Designing an antibody Fv against a DUF5678 domain

The binder covers a set of beta strands, the loops around them and the edge of a helix on a DUF5678 domain-containing protein from Lachnospiraceae. This surface mixes hydrophobic side chains with polar and charged ones.

Target sequence: MTKKEKQRLHRELQSYYSKGIPLLLNGKKSTVKGIEKACRIAEAGEYMRDYIQDERGKLLGLSFDYIGKSSP

Starting antibody Fv: VH: QVQLVQSGAEVKKPGSSVKVSCKASGYDFDSYLISWVRQAPGQGLEYLGIINAYNGETNYNEKFKGRVTITADKSTSTAYMELSSLRSEDTAVYYCARKPRGSYDAKLNTDVWGQGTMVTVSS VL: DVVMTQSPLSLPVTLGQPASISCRSSQSLYVRPLGDLLYWFQQRPGQSPRRLIYEVSNRDSGVPDRFSGSGSGTDFTLKISRVEAEDVGVYYCMQGGHSPETFGQGTKLEIK

Folding the sequences together gives this model.
Amino acid sequence: MTKKEKQRLHRELQSYYSKGIPLLLNGKKSTVKGIEKACRIAEAGEYMRDYIQDERGKLLGLSFDYIGKSSP
Amino acid sequence: QVQLVQSGAEVKKPGSSVKVSCKASGYDFDSYLISWVRQAPGQGLEYLGIINAYNGETNYNEKFKGRVTITADKSTSTAYMELSSLRSEDTAVYYCARKPRGSYDAKLNTDVWGQGTMVTVSS
Amino acid sequence: DVVMTQSPLSLPVTLGQPASISCRSSQSLYVRPLGDLLYWFQQRPGQSPRRLIYEVSNRDSGVPDRFSGSGSGTDFTLKISRVEAEDVGVYYCMQGGHSPETFGQGTKLEIK
Repeated sequence: MTKKEKQRLHRELQSYYSKGIPLLLNGKKSTVKGIEKACRIAEAGEYMRDYIQDERGKLLGLSFDYIGKSSP
Repeated sequence: QVQLVQSGAEVKKPGSSVKVSCKASGYDFDSYLISWVRQAPGQGLEYLGIINAYNGETNYNEKFKGRVTITADKSTSTAYMELSSLRSEDTAVYYCARKPRGSYDAKLNTDVWGQGTMVTVSS
Repeated sequence: DVVMTQSPLSLPVTLGQPASISCRSSQSLYVRPLGDLLYWFQQRPGQSPRRLIYEVSNRDSGVPDRFSGSGSGTDFTLKISRVEAEDVGVYYCMQGGHSPETFGQGTKLEIK
């Protein structure tokens, strides 16, 4: 990840954190730092954002779900 | 109650396309990833792809890239899988499944599957 | 693609006896910081698949504790401590560490 990509991710995660929105990594409780570390470790592997909402569209949580490494 | 209800069985000729629907009820459709998996008669399971119903982002099994398109319609709480250039090897039951979320909430940590849609490709 | 190999492919078991199913992957399923991304599914006759075990050893909600999973890296096992009639069906392992997700060929569990 580039410096700019890391900064954008940090700001995004911090924004959810400050709103009290739970952050998850592959469905398990995590932190801003935990998700940032996982995204930096990901080589060809990718995380997909999973926006957890109630019936009225209120955001209850954000999970970064692992979809696997691509083969070269 | 949480359900995924799929469209009915289809018989198709080689070279044509099929589009299978997967209608969600009993939960917030936008809030979950939907995956598609198929099972040829007497055979195992094969992953096709996944969609984020919230933003429409997809990831496909490279084996099917170019032939498979997965979409979601928030207004009808329905996901779709379209497979083109059909071959006899594509004869299978096609399943949609709501991806579980690990340990965040016990009732959110269960998978939910559609009933399956038989697609038969014959000349 | 990662090849998932199950053993045995057919497993006849007497009611009340234990059953054990092996799953081996062609590549390590360990992903930092997540762990080993190995999953077990059950498909009862005429039904859709159902996930039993996620990330090697964690039972999904509503899965009886007679089901247990173990292993690491490339070698994994599903055990049923006492087989019941409702356990008849086909069991699949699946890996989520490499794209695409891939399944084992299945193990058909039958009552003798």

Every structure and every shift in binding described here comes from computation, and none has been measured. Binder residues are marked VH or VL and numbered sequentially along each chain. Each candidate makes one mutation in the incumbent, the best design so far, and the mutation is carried forward only if that candidate takes over.

What happens when VH Tyr54 changes to Leu in CDR-H2?

Prediction: The modelled interaction stays about the same. Tyrosine rests against target Tyr51 and Gln53, while leucine reaches only Tyr51. VH Leu33 also loses target Asp65, and VH Asn52 stops packing against target Met48. These contacts appear dispensable in this setting, but leucine offers no gain.

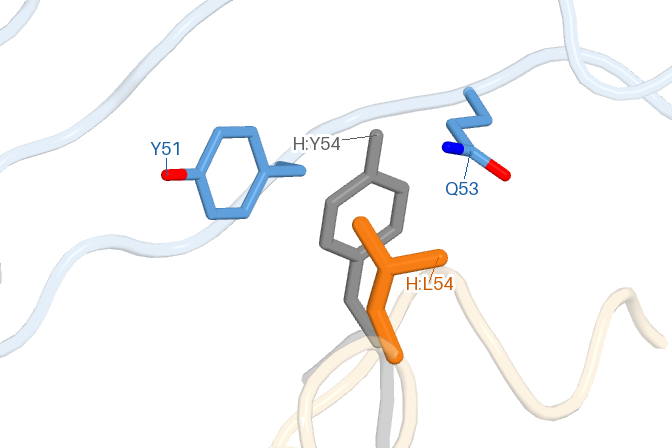
VH Tyr54 to Leu, with the old side chain in gray, the new one in orange, and target Tyr51 and Gln53 in blue. The close-ups each come from a single predicted structure, whose polar contacts are dashed; the text goes by what most predictions agree on, which may be fewer bonds.

What does shortening VH Glu57 to Asp do in CDR-H2?

Prediction: By the model, binding is about as likely as before. Glutamate lies against target Met48, which aspartate only grazes. The charge is preserved, and the lost packing seems to matter little.

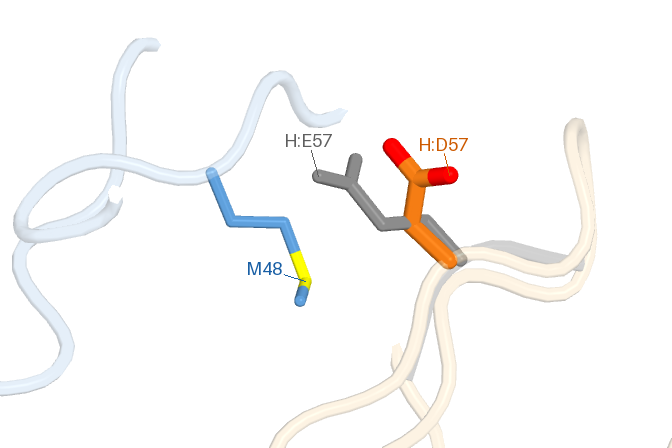
VH Glu57 to Asp, beside target Met48.

How does VH Gly102 to Ile fare in CDR-H3?

Prediction: This candidate is expected to be a weaker binder. Glycine skims target Asn26 and Gly27, and with isoleucine the model cannot place the antibody reliably. A branched side chain may crowd that target loop, or CDR-H3 may need the backbone freedom of glycine.

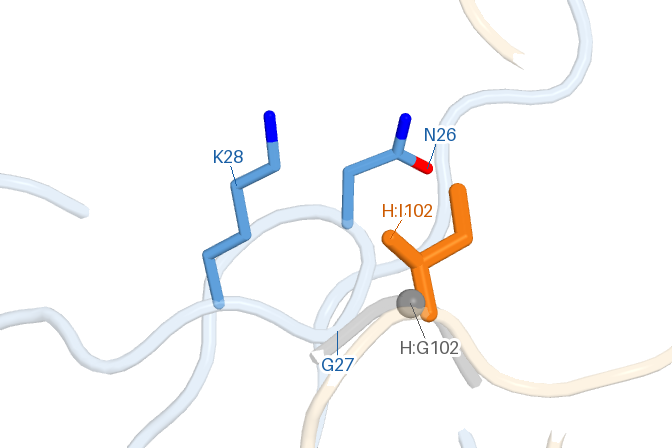
VH Gly102 to Ile, with target Asn26, Gly27 and Lys28.

What follows from VH Tyr32 to Phe in CDR-H1?

Prediction: Expected binding is essentially unchanged, so the incumbent stays. Tyrosine makes only glancing contact with target Asp50, and phenylalanine, which lacks the hydroxyl, has no consistent partner on the target. There seems to be little direct interaction to lose.

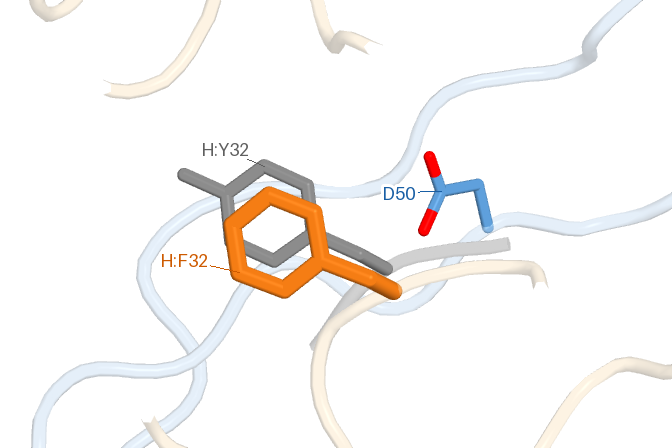
VH Tyr32 to Phe, shown with target Asp50.

What is the effect of VL Leu34 to Tyr in CDR-L1?

Prediction: The modelled interaction gets much weaker. Leucine nestles among target Leu25, Asn26, Tyr47 and Tyr66, whereas the tyrosine candidate has no dependable bound arrangement. This largely hydrophobic patch probably suits leucine's compact shape better than a long ring with a polar tip.

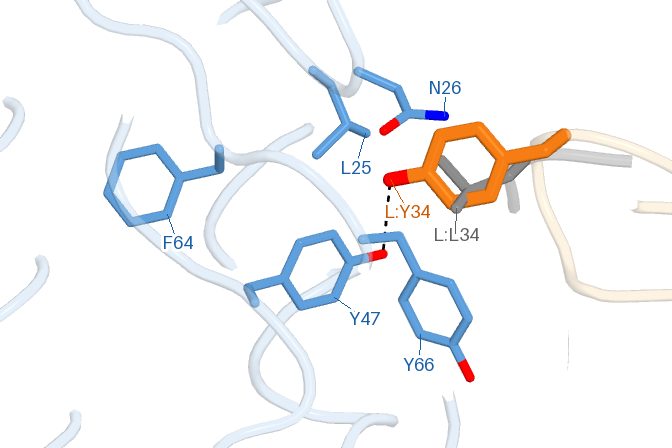
VL Leu34 to Tyr, with target Leu25, Asn26, Tyr47, Phe64 and Tyr66.

Further along CDR-L1, what comes of VL Leu37 to Trp?

Prediction: The candidate is far less likely to bind, by the model. Leucine leans on target Tyr66, and with tryptophan the antibody's placement becomes uncertain. The large indole may not fit beside a target ring that VL Val31 and VL Leu34 also touch.

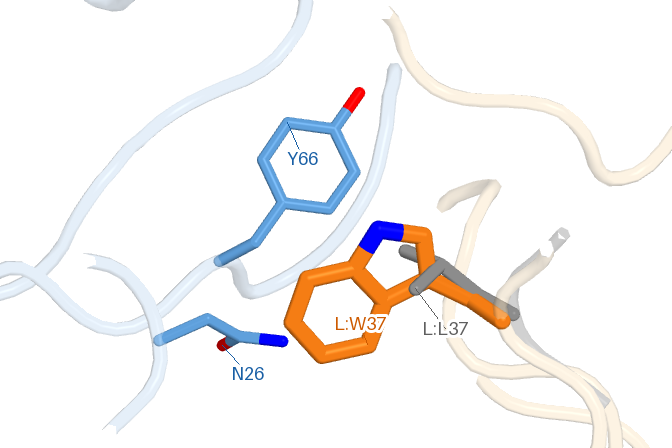
VL Leu37 to Trp, laid onto the earlier design's pose, with target Asn26 and Tyr66.

How does the design respond to VL Glu101 to Tyr in CDR-L3?

Prediction: It is expected to be a stronger binder and becomes the incumbent. Glutamate has no lasting target contact, while tyrosine hydrogen-bonds to the backbone of target Tyr66 and lies against Ile67. Elsewhere, VH Ser31 gains a hydrogen bond to the backbone of target Tyr51, and VH Leu33 meets target Asp50. The benefit could come from these contacts or from removing a charge that has no partner on the target.

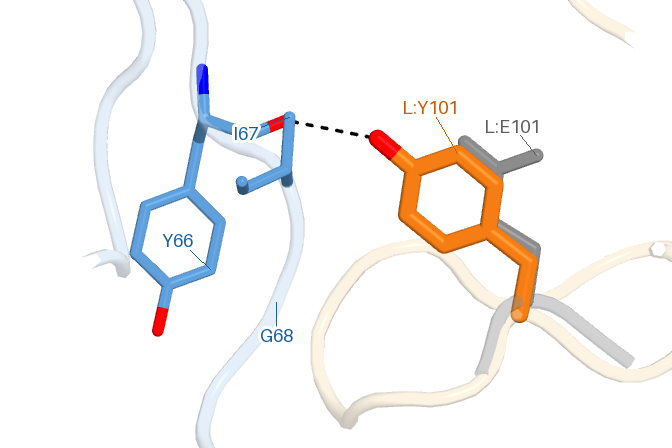
VL Glu101 to Tyr, with target Tyr66, Ile67 and Gly68.

What does VL Leu34 to Met do in CDR-L1?

Prediction: The modelled interaction gets weaker. Methionine touches the same target residues as leucine, namely Leu25, Asn26, Tyr47 and Tyr66, and VL Pro33 even gains contact with target Leu25. The contacts do not explain the loss, though a more flexible side chain may cost more to hold in place.

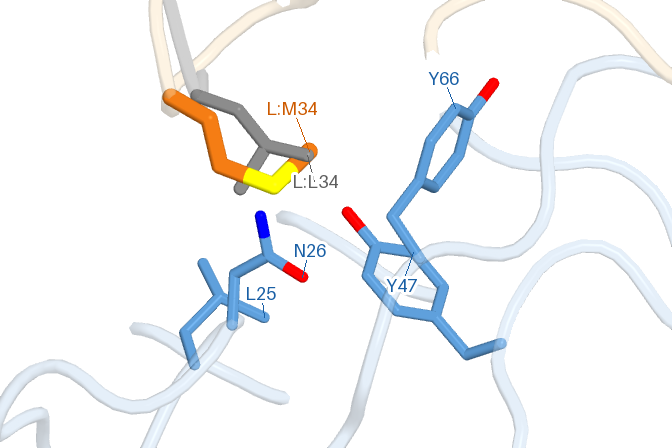
VL Leu34 to Met, among target Leu25, Asn26, Tyr47 and Tyr66.

What happens with VH Ser103 to Asp in CDR-H3?

Prediction: The model finds no appreciable change in binding. Both residues form a backbone-to-backbone hydrogen bond with target Gly27, which needs no particular side chain. Aspartate also presses against target Lys28, but the opposite charges form no salt bridge, perhaps explaining the lack of gain.

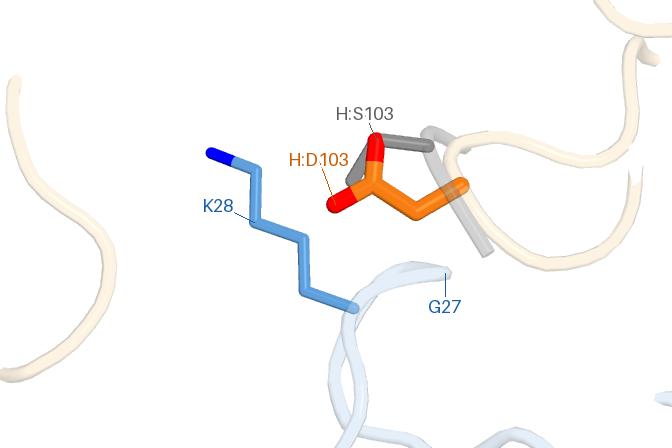
VH Ser103 to Asp, beside target Gly27 and Lys28.

How does VH Leu33 to Tyr in CDR-H1 compare with the incumbent?

Prediction: It is less likely to bind, by the model. Leucine sits against target Met48 and Asp50. Tyrosine keeps both, reaches target Asp65 and hydrogen-bonds to the Met48 backbone, but VH Ile50 loses its contact with that methionine. The larger ring may disturb neighbouring packing by more than its own contacts repay.

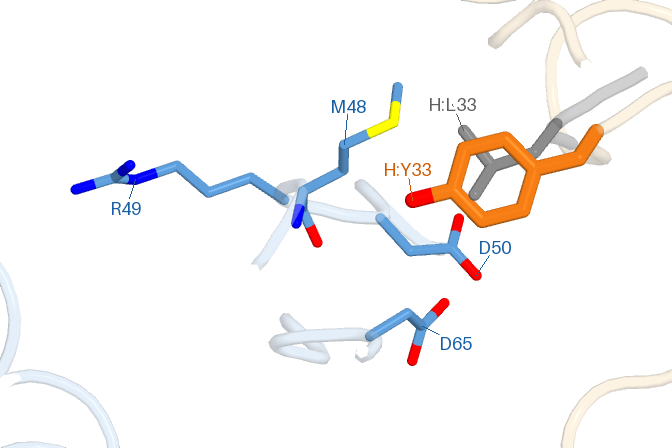
VH Leu33 to Tyr, with target Met48, Arg49, Asp50 and Asp65.

What results from VL Gly97 to Lys in CDR-L3?

Prediction: A weaker binder is expected. The backbone hydrogen bond with target Lys69 survives, and the lysine's backbone adds one to target Tyr66. VL Tyr101 gains a bond to the backbone of target Ile67, while VH Leu33 parts from target Asp50. These mixed changes give no clear cause. Lysine may strain a turn suited to glycine, or sit unfavorably near the positive charge of target Lys69.

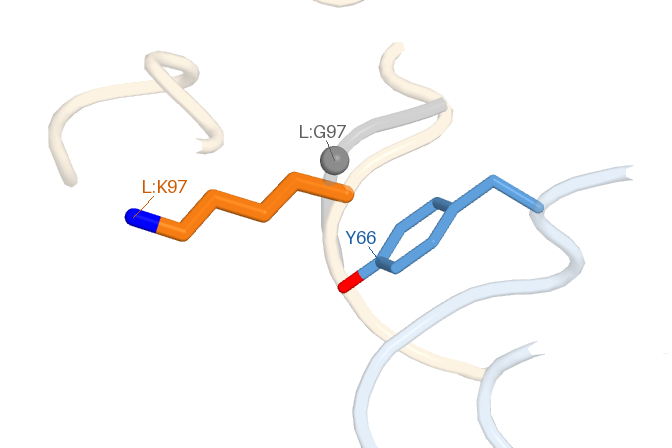
VL Gly97 to Lys, near target Tyr66.

Back in CDR-H2, what about VH Glu57 to Tyr?

Prediction: The modelled interaction weakens sharply. Glutamate rests on target Met48, but with tyrosine no trustworthy complex emerges. Since aspartate is tolerated here, the likely trouble is the ring's bulk, the loss of negative charge, or both.

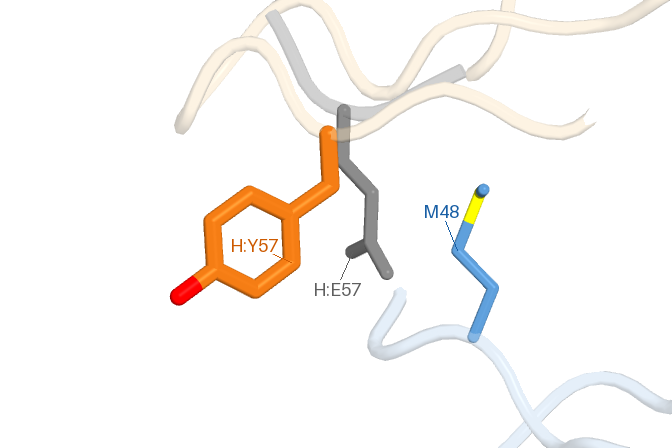
VH Glu57 to Tyr, shown with target Met48.

What is the effect of VH Asp28 to Val in CDR-H1?

Prediction: This candidate is far more likely to bind, by the model, and takes over as incumbent, retaining VL Tyr101. Aspartate only brushes target Gln53 and Asp54. Valine settles against target Glu55, and the backbone of VH Asp30 gains a hydrogen bond to target Gln53. Removing a negative charge beside the target's acidic Asp54 and Glu55 plausibly relieves repulsion and lets the loops approach.

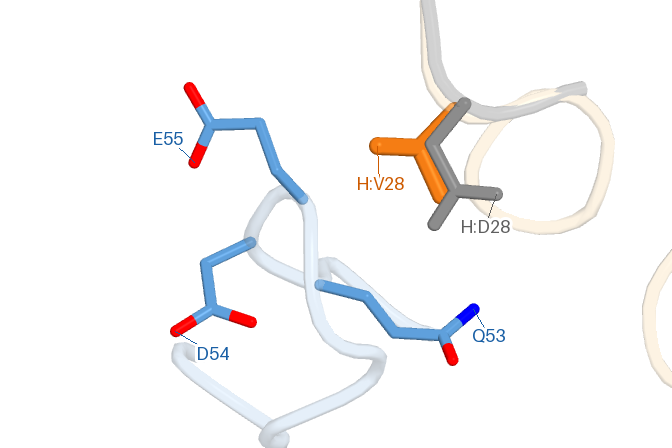
VH Asp28 to Val, with target Gln53, Asp54 and Glu55.

How does VL Leu34 to Phe fare in CDR-L1?

Prediction: It is expected to bind more weakly. Phenylalanine keeps leucine's contacts with target Leu25, Asn26, Tyr47 and Tyr66, but VL Glu55 loses its hydrogen bond to target Asn26. Taken with tyrosine and methionine, this suggests that the patch selects for leucine's shape, and that hydrophobicity alone is not enough.

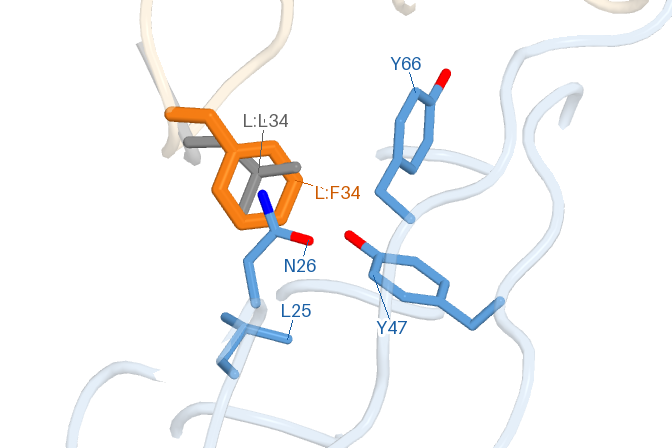
VL Leu34 to Phe, among target Leu25, Asn26, Tyr47 and Tyr66.

What comes of VH Ser31 to Asp in CDR-H1?

Prediction: By the model, binding becomes less likely. Serine hydrogen-bonds to the backbones of target Tyr51 and Gln53 and lies against Gln53. Aspartate keeps only the Gln53 interactions, and VH Tyr104 loses its bond to the backbone of target Leu60. Those losses may contribute, as may a new negative charge near a target stretch carrying Asp50, Asp54 and Glu55.

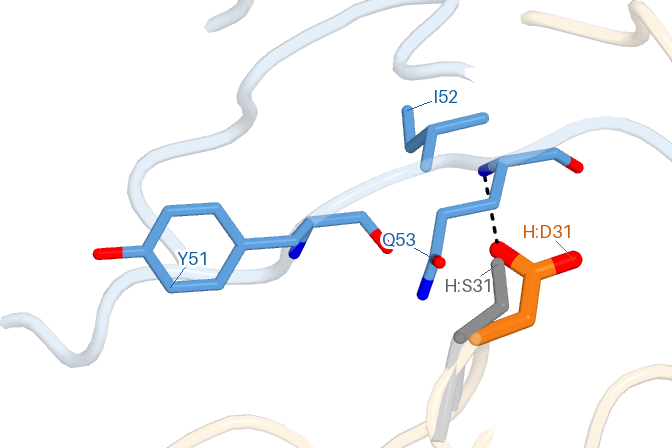
VH Ser31 to Asp, with target Tyr51, Ile52 and Gln53.

What does VH Asn59 to Val do in CDR-H2?

Prediction: The modelled interaction holds level. Asparagine and valine both rest against target Ile67, so this contact apparently accepts a modest side chain of either polar or hydrophobic character.

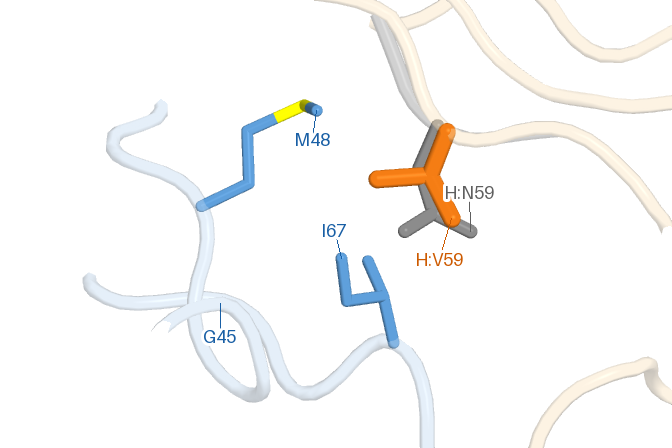
VH Asn59 to Val, with target Gly45, Met48 and Ile67.

What happens when VL Tyr101 changes to Ile in CDR-L3?

Prediction: The candidate is expected to bind about as well as the incumbent, which keeps its tyrosine. Isoleucine gives up both the hydrogen bond to the target Tyr66 backbone and the packing against Ile67, and finds no stable contact of its own. The earlier gain here therefore probably owes more to removing glutamate than to the contacts tyrosine makes.

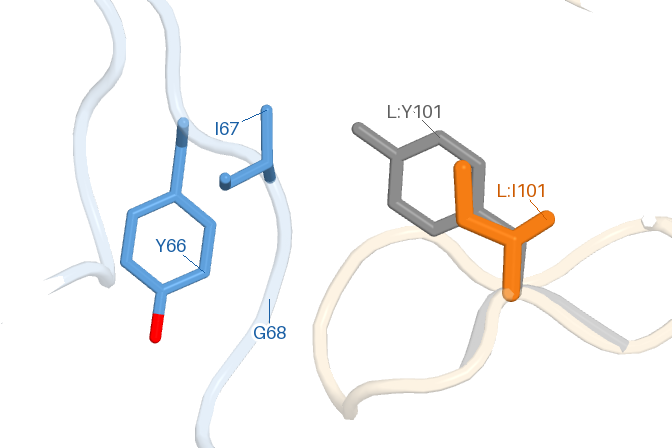
VL Tyr101 to Ile, with target Tyr66, Ile67 and Gly68.

How does VH Tyr32 to Phe in CDR-H1 fare on the current incumbent?

Prediction: The modelled interaction gets stronger, and this candidate becomes the incumbent. Either ring only grazes target Asp50. Elsewhere, VH Val28 gains contact with target Asp54 and VH Tyr104 with target Lys29, while VH Ser31 and VH Tyr104 lose their hydrogen bonds to the backbones of target Tyr51 and Leu60, respectively. The same mutation is neutral in the starting design, so its value seems to depend on the mutations since adopted, perhaps through the way CDR-H1 settles around VH Val28. The ring's own contact does not explain the gain.

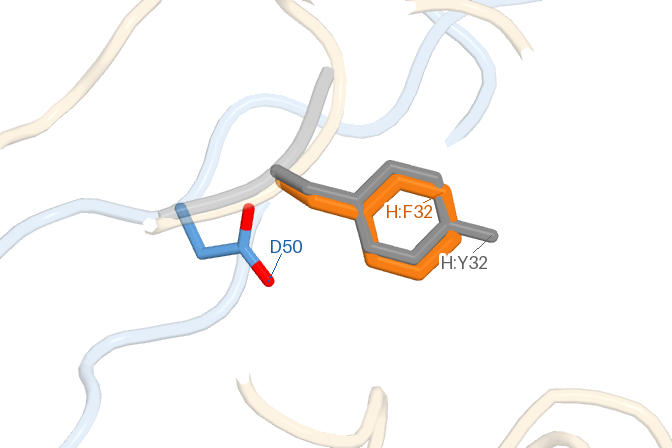
VH Tyr32 to Phe, alongside target Asp50.

The best design overall combines VH Asp28 to Val, VH Tyr32 to Phe and VL Glu101 to Tyr. It is expected to be a much stronger binder than the start, and its interface is modelled with confidence.

Final design: VH: QVQLVQSGAEVKKPGSSVKVSCKASGYVFDSFLISWVRQAPGQGLEYLGIINAYNGETNYNEKFKGRVTITADKSTSTAYMELSSLRSEDTAVYYCARKPRGSYDAKLNTDVWGQGTMVTVSS VL: DVVMTQSPLSLPVTLGQPASISCRSSQSLYVRPLGDLLYWFQQRPGQSPRRLIYEVSNRDSGVPDRFSGSGSGTDFTLKISRVEAEDVGVYYCMQGGHSPYTFGQGTKLEIK

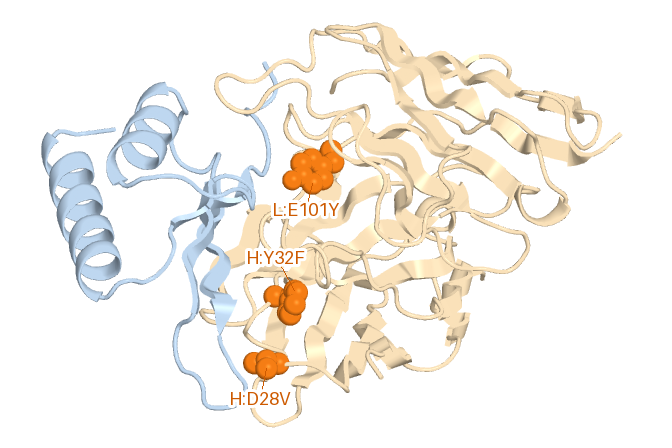
The whole final complex, with the target in pale blue, the binder in pale orange and the side chains that differ from the start as orange spheres.

What does this target want from a binder?

On VL, the predictions favor compact hydrophobic side chains around target Tyr66, especially Leu34 and Leu37. On VH, they favor Leu33 against target Met48 and Asp50, with glutamate or aspartate at VH position 57. Salt bridges join VH Arg101 to target Asp50 and VL Glu55 to target Lys28, though no candidate mutates these residues. Backbone hydrogen bonds tie CDR-H3 to target Gly27 and CDR-L3 to target Lys69.

Near the target's acidic stretch from Asp50 to Glu55, the predictions favor uncharged residues at VH positions 28, 31 and 32: valine, serine and, with the other adopted mutations present, phenylalanine. VL position 101 also does better uncharged, with tyrosine and isoleucine about equal. VH positions 54, 59 and 103 tolerate the alternatives tried.

The predictions argue against acidic residues at VH positions 28 and 31 or VL position 101, and against large side chains in place of VH Gly102 or VL Gly97. They also disfavor aromatic rings at VH positions 33 and 57 or VL positions 34 and 37, and even methionine in place of VL Leu34.